Client: The target is a DUF551 domain-containing protein: MNKFLANASAEVLELLDEVADEMVSLFSLSEAEAVARINAQWPEQKFLEDSDIVLHEDAYYWALFIYYDGEVPDWAPSADRSSWVPAPKPEAGTEYWTLG

The starting design is an antibody Fv: VH: QVQLVQSGAEVKKPGASVKVSCKASGYTFLDYLIEWVRQAPRQGLEWMGEILIKFRAKRLNQKFKDRVTMTRDTSTSTVYMELSSLRSEDTAVYYCARSSYSIHFDYWGQGTLVTVSS VL: DIVMTQTPLSLSVTPGQPASISCRSSQSLVRRNRPTGLYWYLHKPGQPPQLLIYEVSNRASGVPDRFSGSGSGTDFTLKISRVEAEDVGVYYCMQAGYGPYTFGGGTKVEIK

Backbone model:
């Protein structure tokens, strides 16, 4: 089973690995949950090109974007995120949980 | 041919808001970013922020963080920038511009003059 | 914020002669695994800015080969091998490697 469900180039898959690592570090998630959240974000998106626009942003930005359900009013490292609402954890047993 | 067409000039009072539109044509709207840049009278260029159209993902210059809203409408290939709590120093020409992964601001809109006066 | 300093502030050039514009960043623009995000634009009177050079040295589509860019780290240069009347305007460098993106103060080029 592929770790990420997205149909993606090697460059994008490397970015998604970095995003999972950032989510684990920033939000104290398991790797399984971080990967499930990534898989739930873009379930049918294709990232087939080495120059896909998703690569414009770094893993730190995308970790915030995915965890907070696209609500990133301030992505500075020093931003006060205490009032931001996390996206719900993907439901257990769905295909998003590729690592368990 | 790539084109970015902006809404017309606006005159506003301090404390009001302005919403500038930028209609894109001649390319695949979802595959690019739209940037916003302004130029005050006799000043240089100042980046305000960008929106990645495909994801509705935004990066804003912290100078404007609570005053700028960027939205997009994929059905009309249009991006909007709204600047609130206007001050006289916000008087400027506002440009939208297109960017790709590596090529920033390759096509620019014609500019929209926003004048803020008492 | 990264400050971009351009020199000279203005330049008066005899047609056909070369011109050189310097852009210096307050910190290195080197990025891991990505080209240096240094760009040059020309803002002609009555027109929006136009892209000349992307990622230090690449000419944008339709830009004549008399324009060239070079540099690395903190020091960058735009050269015009033979200035023509159509080249008049204000030239800006811009960095897009680190947020917020920042522009140089501009160099006005005019024909004498």
């Amino acid at each position: 089973m592929n770790k990420f469900l997205a149909n993606a180039s090697a460059e994008v898959l490397e970015l998604l690995d970095e995003v999972a690592d950032e989510m684990v570090s920033l939000f104290s998630l398991s790797e399984a949950e971080a990967v499930a959240r990534i898989n739930a974000q873009w379930p049918e998106q294709k990232f087939l090109e080495d120059s896909d626009i998703v690569l414009h942003e770094d893993a730190y930005y995308w970790a915030l974007f995915i965890y907070y359900d696209g609500e990133v009013p301030d992505w500075a490292p020093s931003a006060d995120r205490s009032s931001w609402v996390p996206a719900p954890k993907p439901e257990a047993g769905t295909e998003y949980w590729t690592l368990g | 041919q790539v084109q970015l067409v902006q809404s017309g000039a606006e005159v506003k009072k301090p404390g009001a808001s302005v919403k500038v539109s930028c209609k894109a044509s001649g390319y695949t709207f979802l595959d690019y970013l739209i940037e916003w840049v302004r130029q005050a009278p006799r000043q240089g260029l100042e980046w305000m922020g960008e929106i990645l159209i495909k994801f509705r993902a935004k990066r804003l210059n912290q100078k404007f963080k609570d005053r700028v809203t960027m939205t997009r409408d994929t059905s009309t290939s249009t991006v909007y920038m709204e600047l609130s709590s206007l001050r006289s120093e916000d008087t400027a020409v506002y440009y939208c511009a297109r960017s790709s992964y590596s090529i920033h601001f390759d096509y620019w809109g014609q500019g929209t003059l926003v004048t803020v006066s008492s | 914020d990264i400050v971009m300093t351009q020199t000279p502030l203005s330049l008066s050039v005899t047609p056909g002669q070369p011109a050189s514009i310097s852009c210096r960043s307050s910190q290195s623009l080197v990025r891991r695994n990505r080209p240096t995000g240094l760009y040059w634009y020309l803002h002609k009177p009555g027109q929006p800015p136009q892209l000349l050079i992307y990622e230090v040295s690449n000419r944008a589509s339709g830009v004549p080969d008399r324009f060239s860019g070079s540099g690395s780290g903190t020091d960058f240069t735009l050269k015009i091998s033979r200035v023509e009347a159509e080249d008049v305007g204000v030239y800006y460098c811009m960095q897009a490697g680190y947020g917020p993106y920042t522009f140089g103060g501009g160099t006005k080029v005019e024909i004498k």

How does it sit on the target?

Consultant: All structures and binding effects here come from computer prediction, not laboratory measurement. Numbering runs sequentially along each chain.

CDR-H2 supplies most of the interface. Heavy Phe55 nestles among the target's Trp42, Phe47, Ile53, Val54 and Trp62, while heavy Lys54 and Arg59 form salt bridges with target Asp52 and Glu57, respectively. Target His56 is surrounded by heavy Leu33, Leu52 and Tyr101, and hydrogen-bonds to heavy Glu50 and light Tyr101. This design is our first template, the running best against which a step is judged.

Client: Is the binder weaker or stronger with heavy K54G/F55E/S100N?

Consultant: Weaker, by prediction. The variant cannot be placed reliably, so its contacts are unknown. Glycine cannot keep the salt bridge to target Asp52, and glutamate would bring charge into a hydrophobic pocket. Both are plausible costs, though neither can be separated from the change at heavy 100.

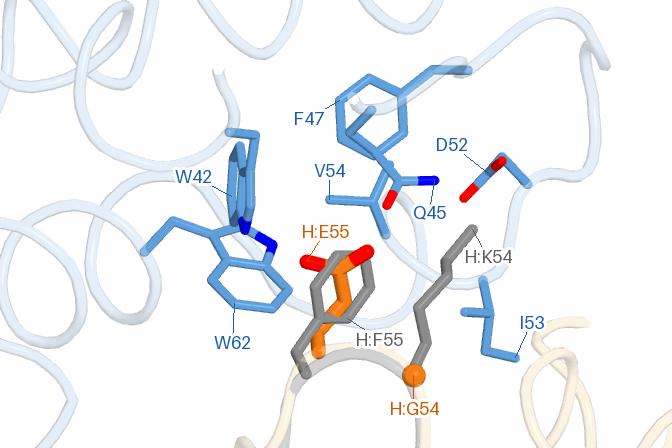
Heavy K54G/F55E laid onto the template's pose near target Asp52 and Trp62, with old side chains gray, new ones orange and target residues blue. These views use one predicted model apiece and draw its polar contacts as dashes; only those that persist from model to model count as bonds in the text.

Client: Is heavy L33A harmful or helpful to the complex?

Consultant: Very helpful in the model, and it becomes the template. In CDR-H1, leucine pressed against target Ile53 and His56, which alanine only grazes. Heavy Leu52 and Lys54 now reach that isoleucine, and the histidine trades contact with heavy Tyr101 for a backbone hydrogen bond with heavy Ser100. The leucine probably kept its neighbours from settling.

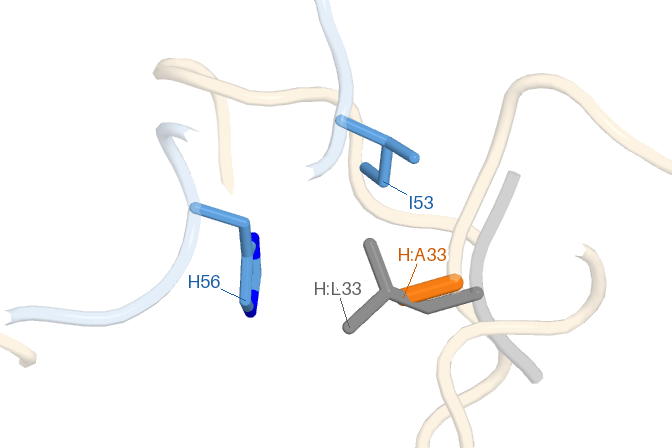
Heavy L33A beside target Ile53 and His56.

Client: What happens to affinity when heavy S99T/H104L is introduced?

Consultant: Predicted affinity rises, and both CDR-H3 mutations are kept. Threonine, like serine, just brushes target Ile53 and His56, and leucine takes over the packing against the latter. The backbone hydrogen bond to target His56 moves from heavy Ser100 to Tyr101. These small shifts do not clearly explain the gain.

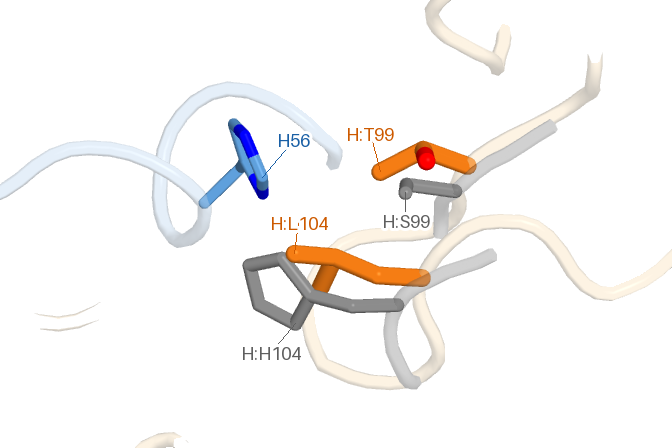
Heavy S99T/H104L beside target His56.

Client: Weaker or stronger with heavy F55I/Y101W?

Consultant: Much weaker, the model says. Isoleucine stays at the pocket but loses target Ile53 and Val54, touching Gln45 instead. Tryptophan keeps target Ser51 and Leu55 but gives up His56, and CDR-H2 loses contacts with target Tyr61. A poorly filled pocket may shift the loop, although either mutation could contribute.

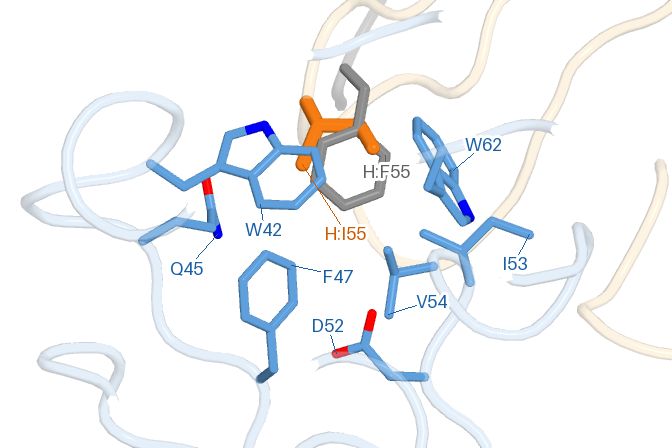
Heavy F55I among target Trp42, Phe47, Ile53, Val54 and Trp62.

Client: Does heavy L52N/S100Y with light R31Y harm or help?

Consultant: It is predicted to harm binding. Heavy Leu52 lay against target Ile53, His56 and Trp62, which the polar asparagine hardly reaches. Heavy Tyr100 and light Tyr31 add hydrogen bonds to target Ser51 and Asp58, but target His56 loses heavy Leu104 and light Tyr101. The new bonds apparently cannot repay a loosened centre.

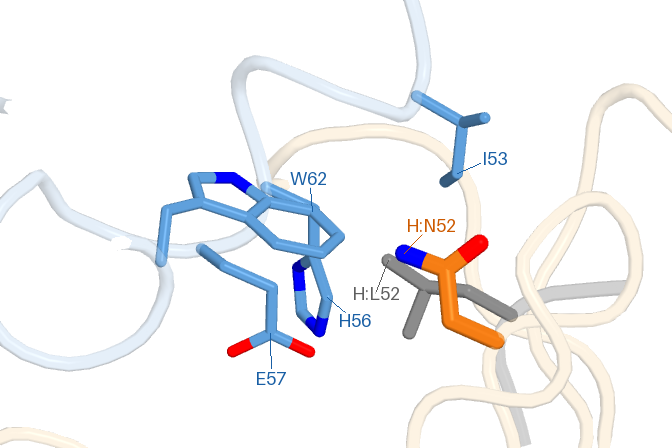
Heavy L52N near target Ile53, His56, Glu57 and Trp62.

Client: How does affinity respond to heavy Y32W/E50R/F55W?

Consultant: Computed affinity falls. Locally, little looks amiss: heavy Arg50 replaces repulsion from target Glu57 with a salt bridge, heavy Trp55 meets the same pocket residues, and heavy 32 remains marginal. However, heavy Lys54 loses its bridge to target Asp52, and both it and heavy Leu52 leave target Ile53. The added bulk may displace them.

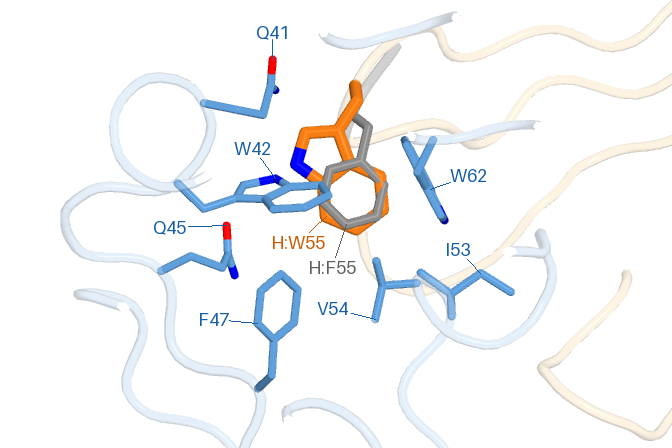
Heavy F55W among target Trp42, Phe47, Ile53 and Trp62.

Client: Is the binder weaker or stronger with heavy R56N/L104I and light G99Y?

Consultant: Stronger, by prediction, and all three join the template. In CDR-L3, glycine made no lasting contact, whereas tyrosine hydrogen-bonds to target His56 and Glu57 and rests against Trp75. Heavy Arg59 gains a salt bridge to target Asp58, and the heavy Leu60 backbone bonds to target Trp75. Heavy Asn56 and Ile104 only skim the target, so the tyrosine is an appealing explanation, but this step does not isolate it.

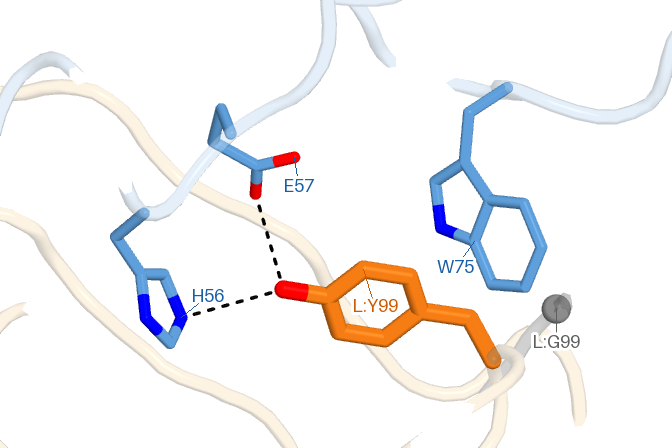
Light G99Y beside target His56, Glu57 and Trp75.

Client: Is light G97A/Y99A harmful or helpful?

Consultant: Harmful in the model. Light 97 has no stable contact either way, while alanine at light 99 gives up the tyrosine's hydrogen bonds and packing. The links from heavy Arg59 to target Asp58 and heavy Leu60 to target Trp75 also vanish, suggesting that the ring supports neighbouring contacts.

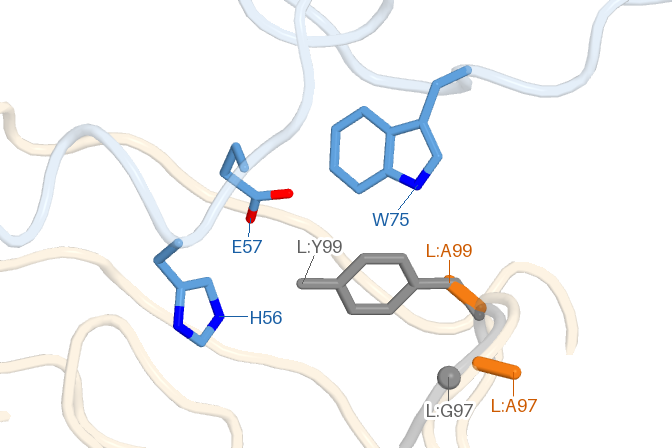
Light G97A/Y99A near target His56, Glu57 and Trp75.

Client: What happens to affinity with heavy F55Y and light Y99L?

Consultant: It is predicted to fall sharply. Heavy Tyr55 keeps most of the pocket but exchanges target Phe47 for Gln45, perhaps to accommodate its hydroxyl. Light Leu99 holds none of the former contacts with target His56, Glu57 and Trp75. Two patches change together, so their shares of the loss are unclear.

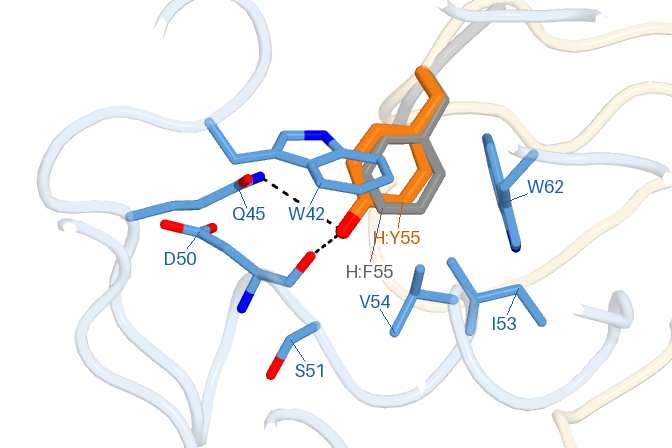
Heavy F55Y among target Trp42, Gln45, Val54 and Trp62.

Client: Weaker or stronger with heavy F55V/T99I/I104V?

Consultant: Weaker, as modelled. Heavy Val55 loses target Ile53 and Val54, as isoleucine did, so a short branched side chain seems unable to span the pocket. Heavy Ile99 now leans on target His56 while heavy Val104 loses touch with it, and heavy Arg59 drops its bridge to target Asp58.

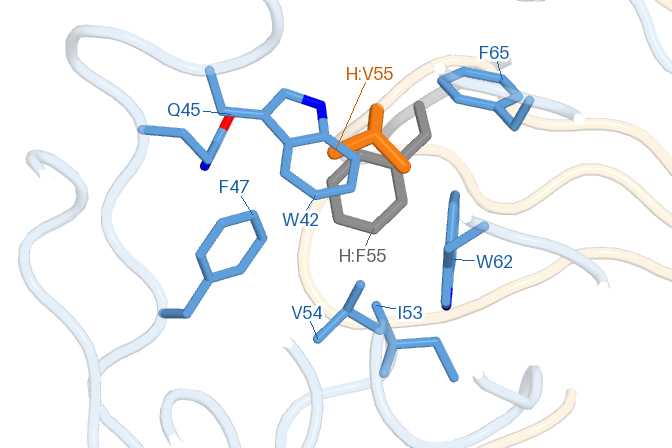
Heavy F55V among target Trp42, Phe47, Ile53 and Val54.

Client: Does heavy L52S/R59Q with light Y99I harm or help the complex?

Consultant: The predicted harm is large. Serine surrenders the leucine's hydrophobic packing. Glutamine still touches target Tyr61 and Trp75, but offers only a hydrogen bond to target Glu57 where arginine paired with both that residue and target Asp58. Light Ile99 finds no steady partner. New contacts with target His56 elsewhere evidently do not compensate.

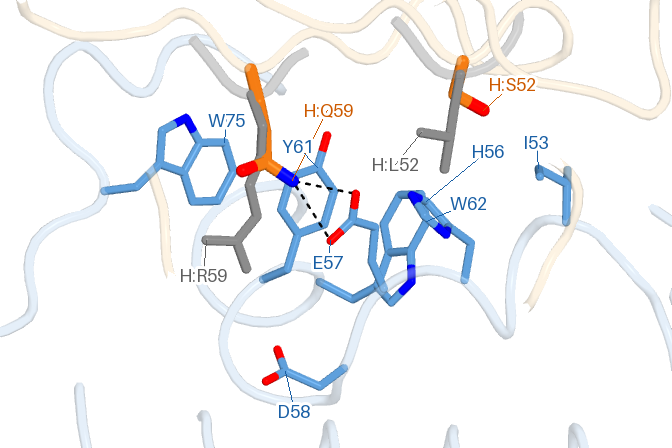
Heavy L52S/R59Q near target Ile53, Glu57, Asp58, Tyr61 and Trp75.

Client: What does heavy Y101Q do to affinity?

Consultant: Predicted affinity holds about steady, and the template keeps tyrosine. The ring lay against target Ser51 and Ile53. Glutamine touches target Ser51, Asp52 and Leu55, and its backbone bonds to target His56. This looks like an even trade at a position that needs no aromatic ring.

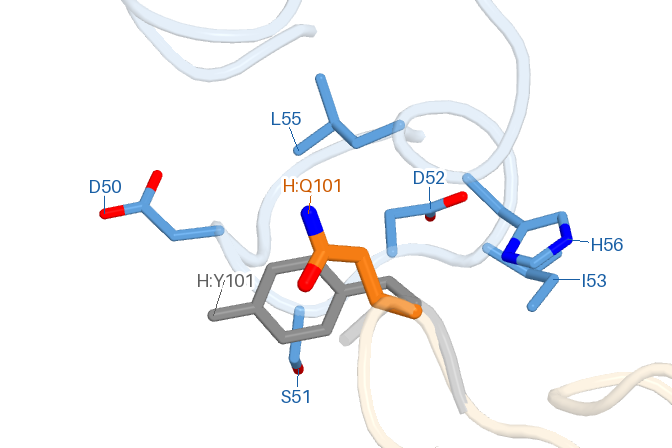
Heavy Y101Q beside target Ser51, Asp52, Ile53 and Leu55.

Client: Is the binder weaker or stronger with heavy A33L?

Consultant: Weaker, by prediction. The restored leucine again presses on target Ile53 and His56, but heavy Phe55 loses the former and heavy Leu52 the latter. This single mutation has now been compared in both directions, and both favor alanine. A residue can apparently gain contacts at its neighbours' expense.

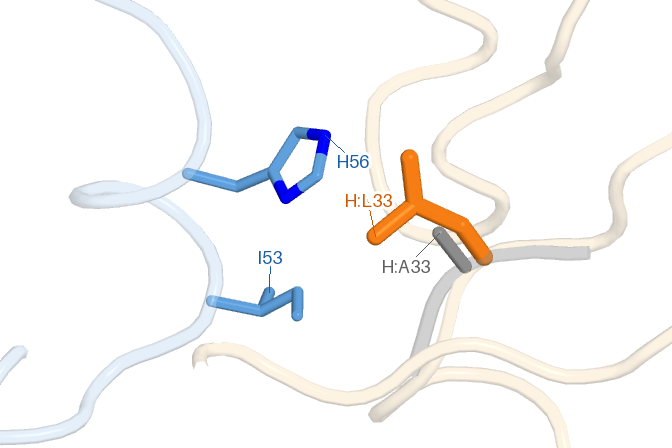
Heavy A33L beside target Ile53 and His56.

Client: Is heavy Y101V with light Y99H harmful or helpful?

Consultant: Neither; it is roughly neutral in the model, so the template stays. Valine keeps target Ser51 and Ile53 and adds Leu55. Light His99 loses the tyrosine's hydrogen bonds but still rests on target Trp75, which alanine, leucine and isoleucine did not. The ring may therefore matter more than the hydroxyl, unless the valine masks a loss.

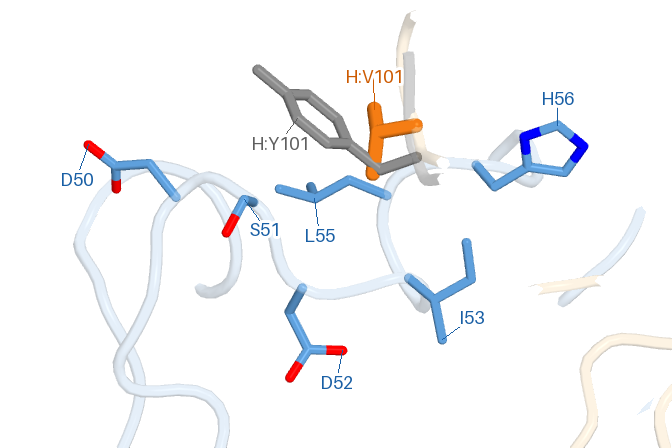
Heavy Y101V beside target Ser51, Ile53 and Leu55.

Client: What happens to affinity when heavy Y32F/L52E/Y101I is introduced?

Consultant: It is expected to fall. Heavy Phe32 stays peripheral, and heavy Ile101 makes the contacts that the tolerated glutamine made. Heavy Glu52 retains the leucine's packing partners but puts a negative charge near target Glu57, which seems the likeliest cost.

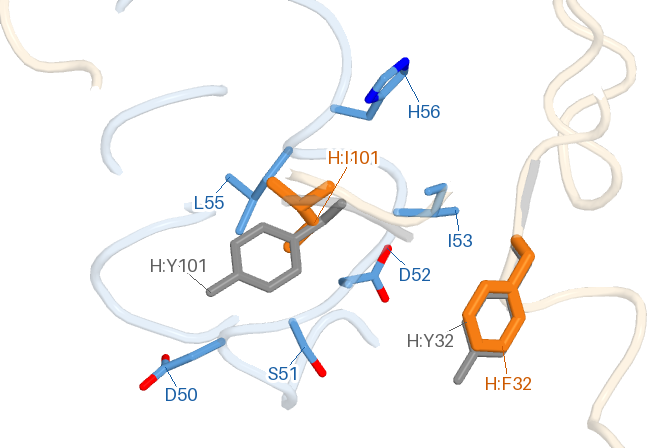
Heavy Y32F/Y101I near target Ser51, Asp52, Ile53 and Leu55.

Client: Weaker or stronger with heavy L52K/R59I/Y101K?

Consultant: Weaker, the model says. Heavy Lys52 pairs with target Glu57 but leaves His56, and heavy Lys101 pairs with target Glu11. Heavy Ile59 keeps target Tyr61 and Trp75 but forfeits the arginine's salt bridges, and framework hydrogen bonds to target Asp74 and Trp75 disappear. The new charge pairs seem a poor substitute for that network.

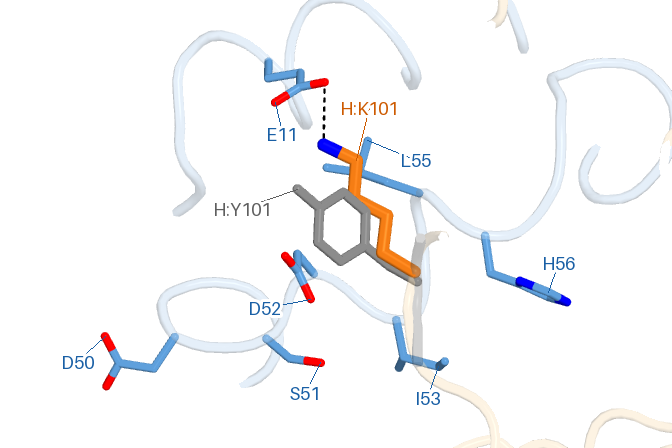
Heavy Y101K near target Glu11, Leu55 and His56.

Client: Which variant ranks highest overall?

Consultant: The template from the seventh step, carrying heavy L33A/R56N/S99T/H104I and light G99Y. It is predicted to bind far better than the start, with a confidently modelled interface.

Its sequence is: VH: QVQLVQSGAEVKKPGASVKVSCKASGYTFLDYAIEWVRQAPRQGLEWMGEILIKFNAKRLNQKFKDRVTMTRDTSTSTVYMELSSLRSEDTAVYYCARTSYSIIFDYWGQGTLVTVSS VL: DIVMTQTPLSLSVTPGQPASISCRSSQSLVRRNRPTGLYWYLHKPGQPPQLLIYEVSNRASGVPDRFSGSGSGTDFTLKISRVEAEDVGVYYCMQAGYYPYTFGGGTKVEIK

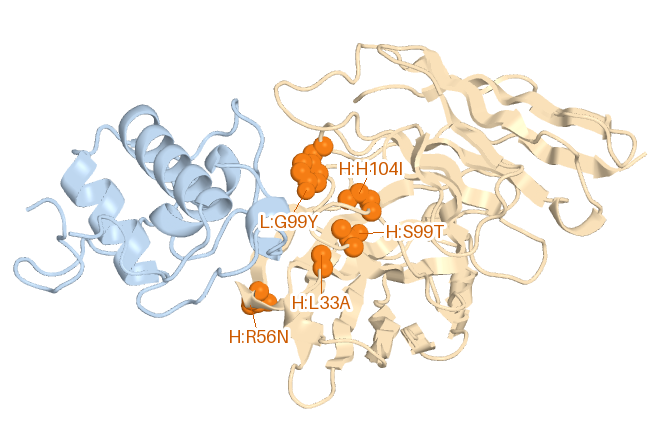
The whole final complex, with the target pale blue, the binder pale orange and side chains that differ from the start as orange spheres.

Client: So what does this target want from a binder?

Consultant: The predictions favor a closely fitted hydrophobic centre on CDR-H2. That means phenylalanine at heavy 55 for the pocket lined by target Trp42, Phe47, Ile53, Val54 and Trp62, and leucine at heavy 52 beside it. Every variant replacing either ranked lower, though always with other mutations present.

Around that centre, they favor positive partners for the target's acids: heavy Lys54 for Asp52, heavy Arg59 for Glu57 and Asp58, and heavy Lys65 for Asp74. Target His56 takes hydrogen bonds from heavy Glu50 and light Tyr99 and Tyr101, and light 99 does best with a ring that reaches target Trp75. The cleanest evidence is for a small side chain at heavy 33, while heavy 101 tolerates variety.

The predictions argue against crowding heavy 33, resizing or adding polarity to heavy 55, putting polar or charged residues at heavy 52, removing the charge at heavy 59, and using aliphatic side chains at light 99.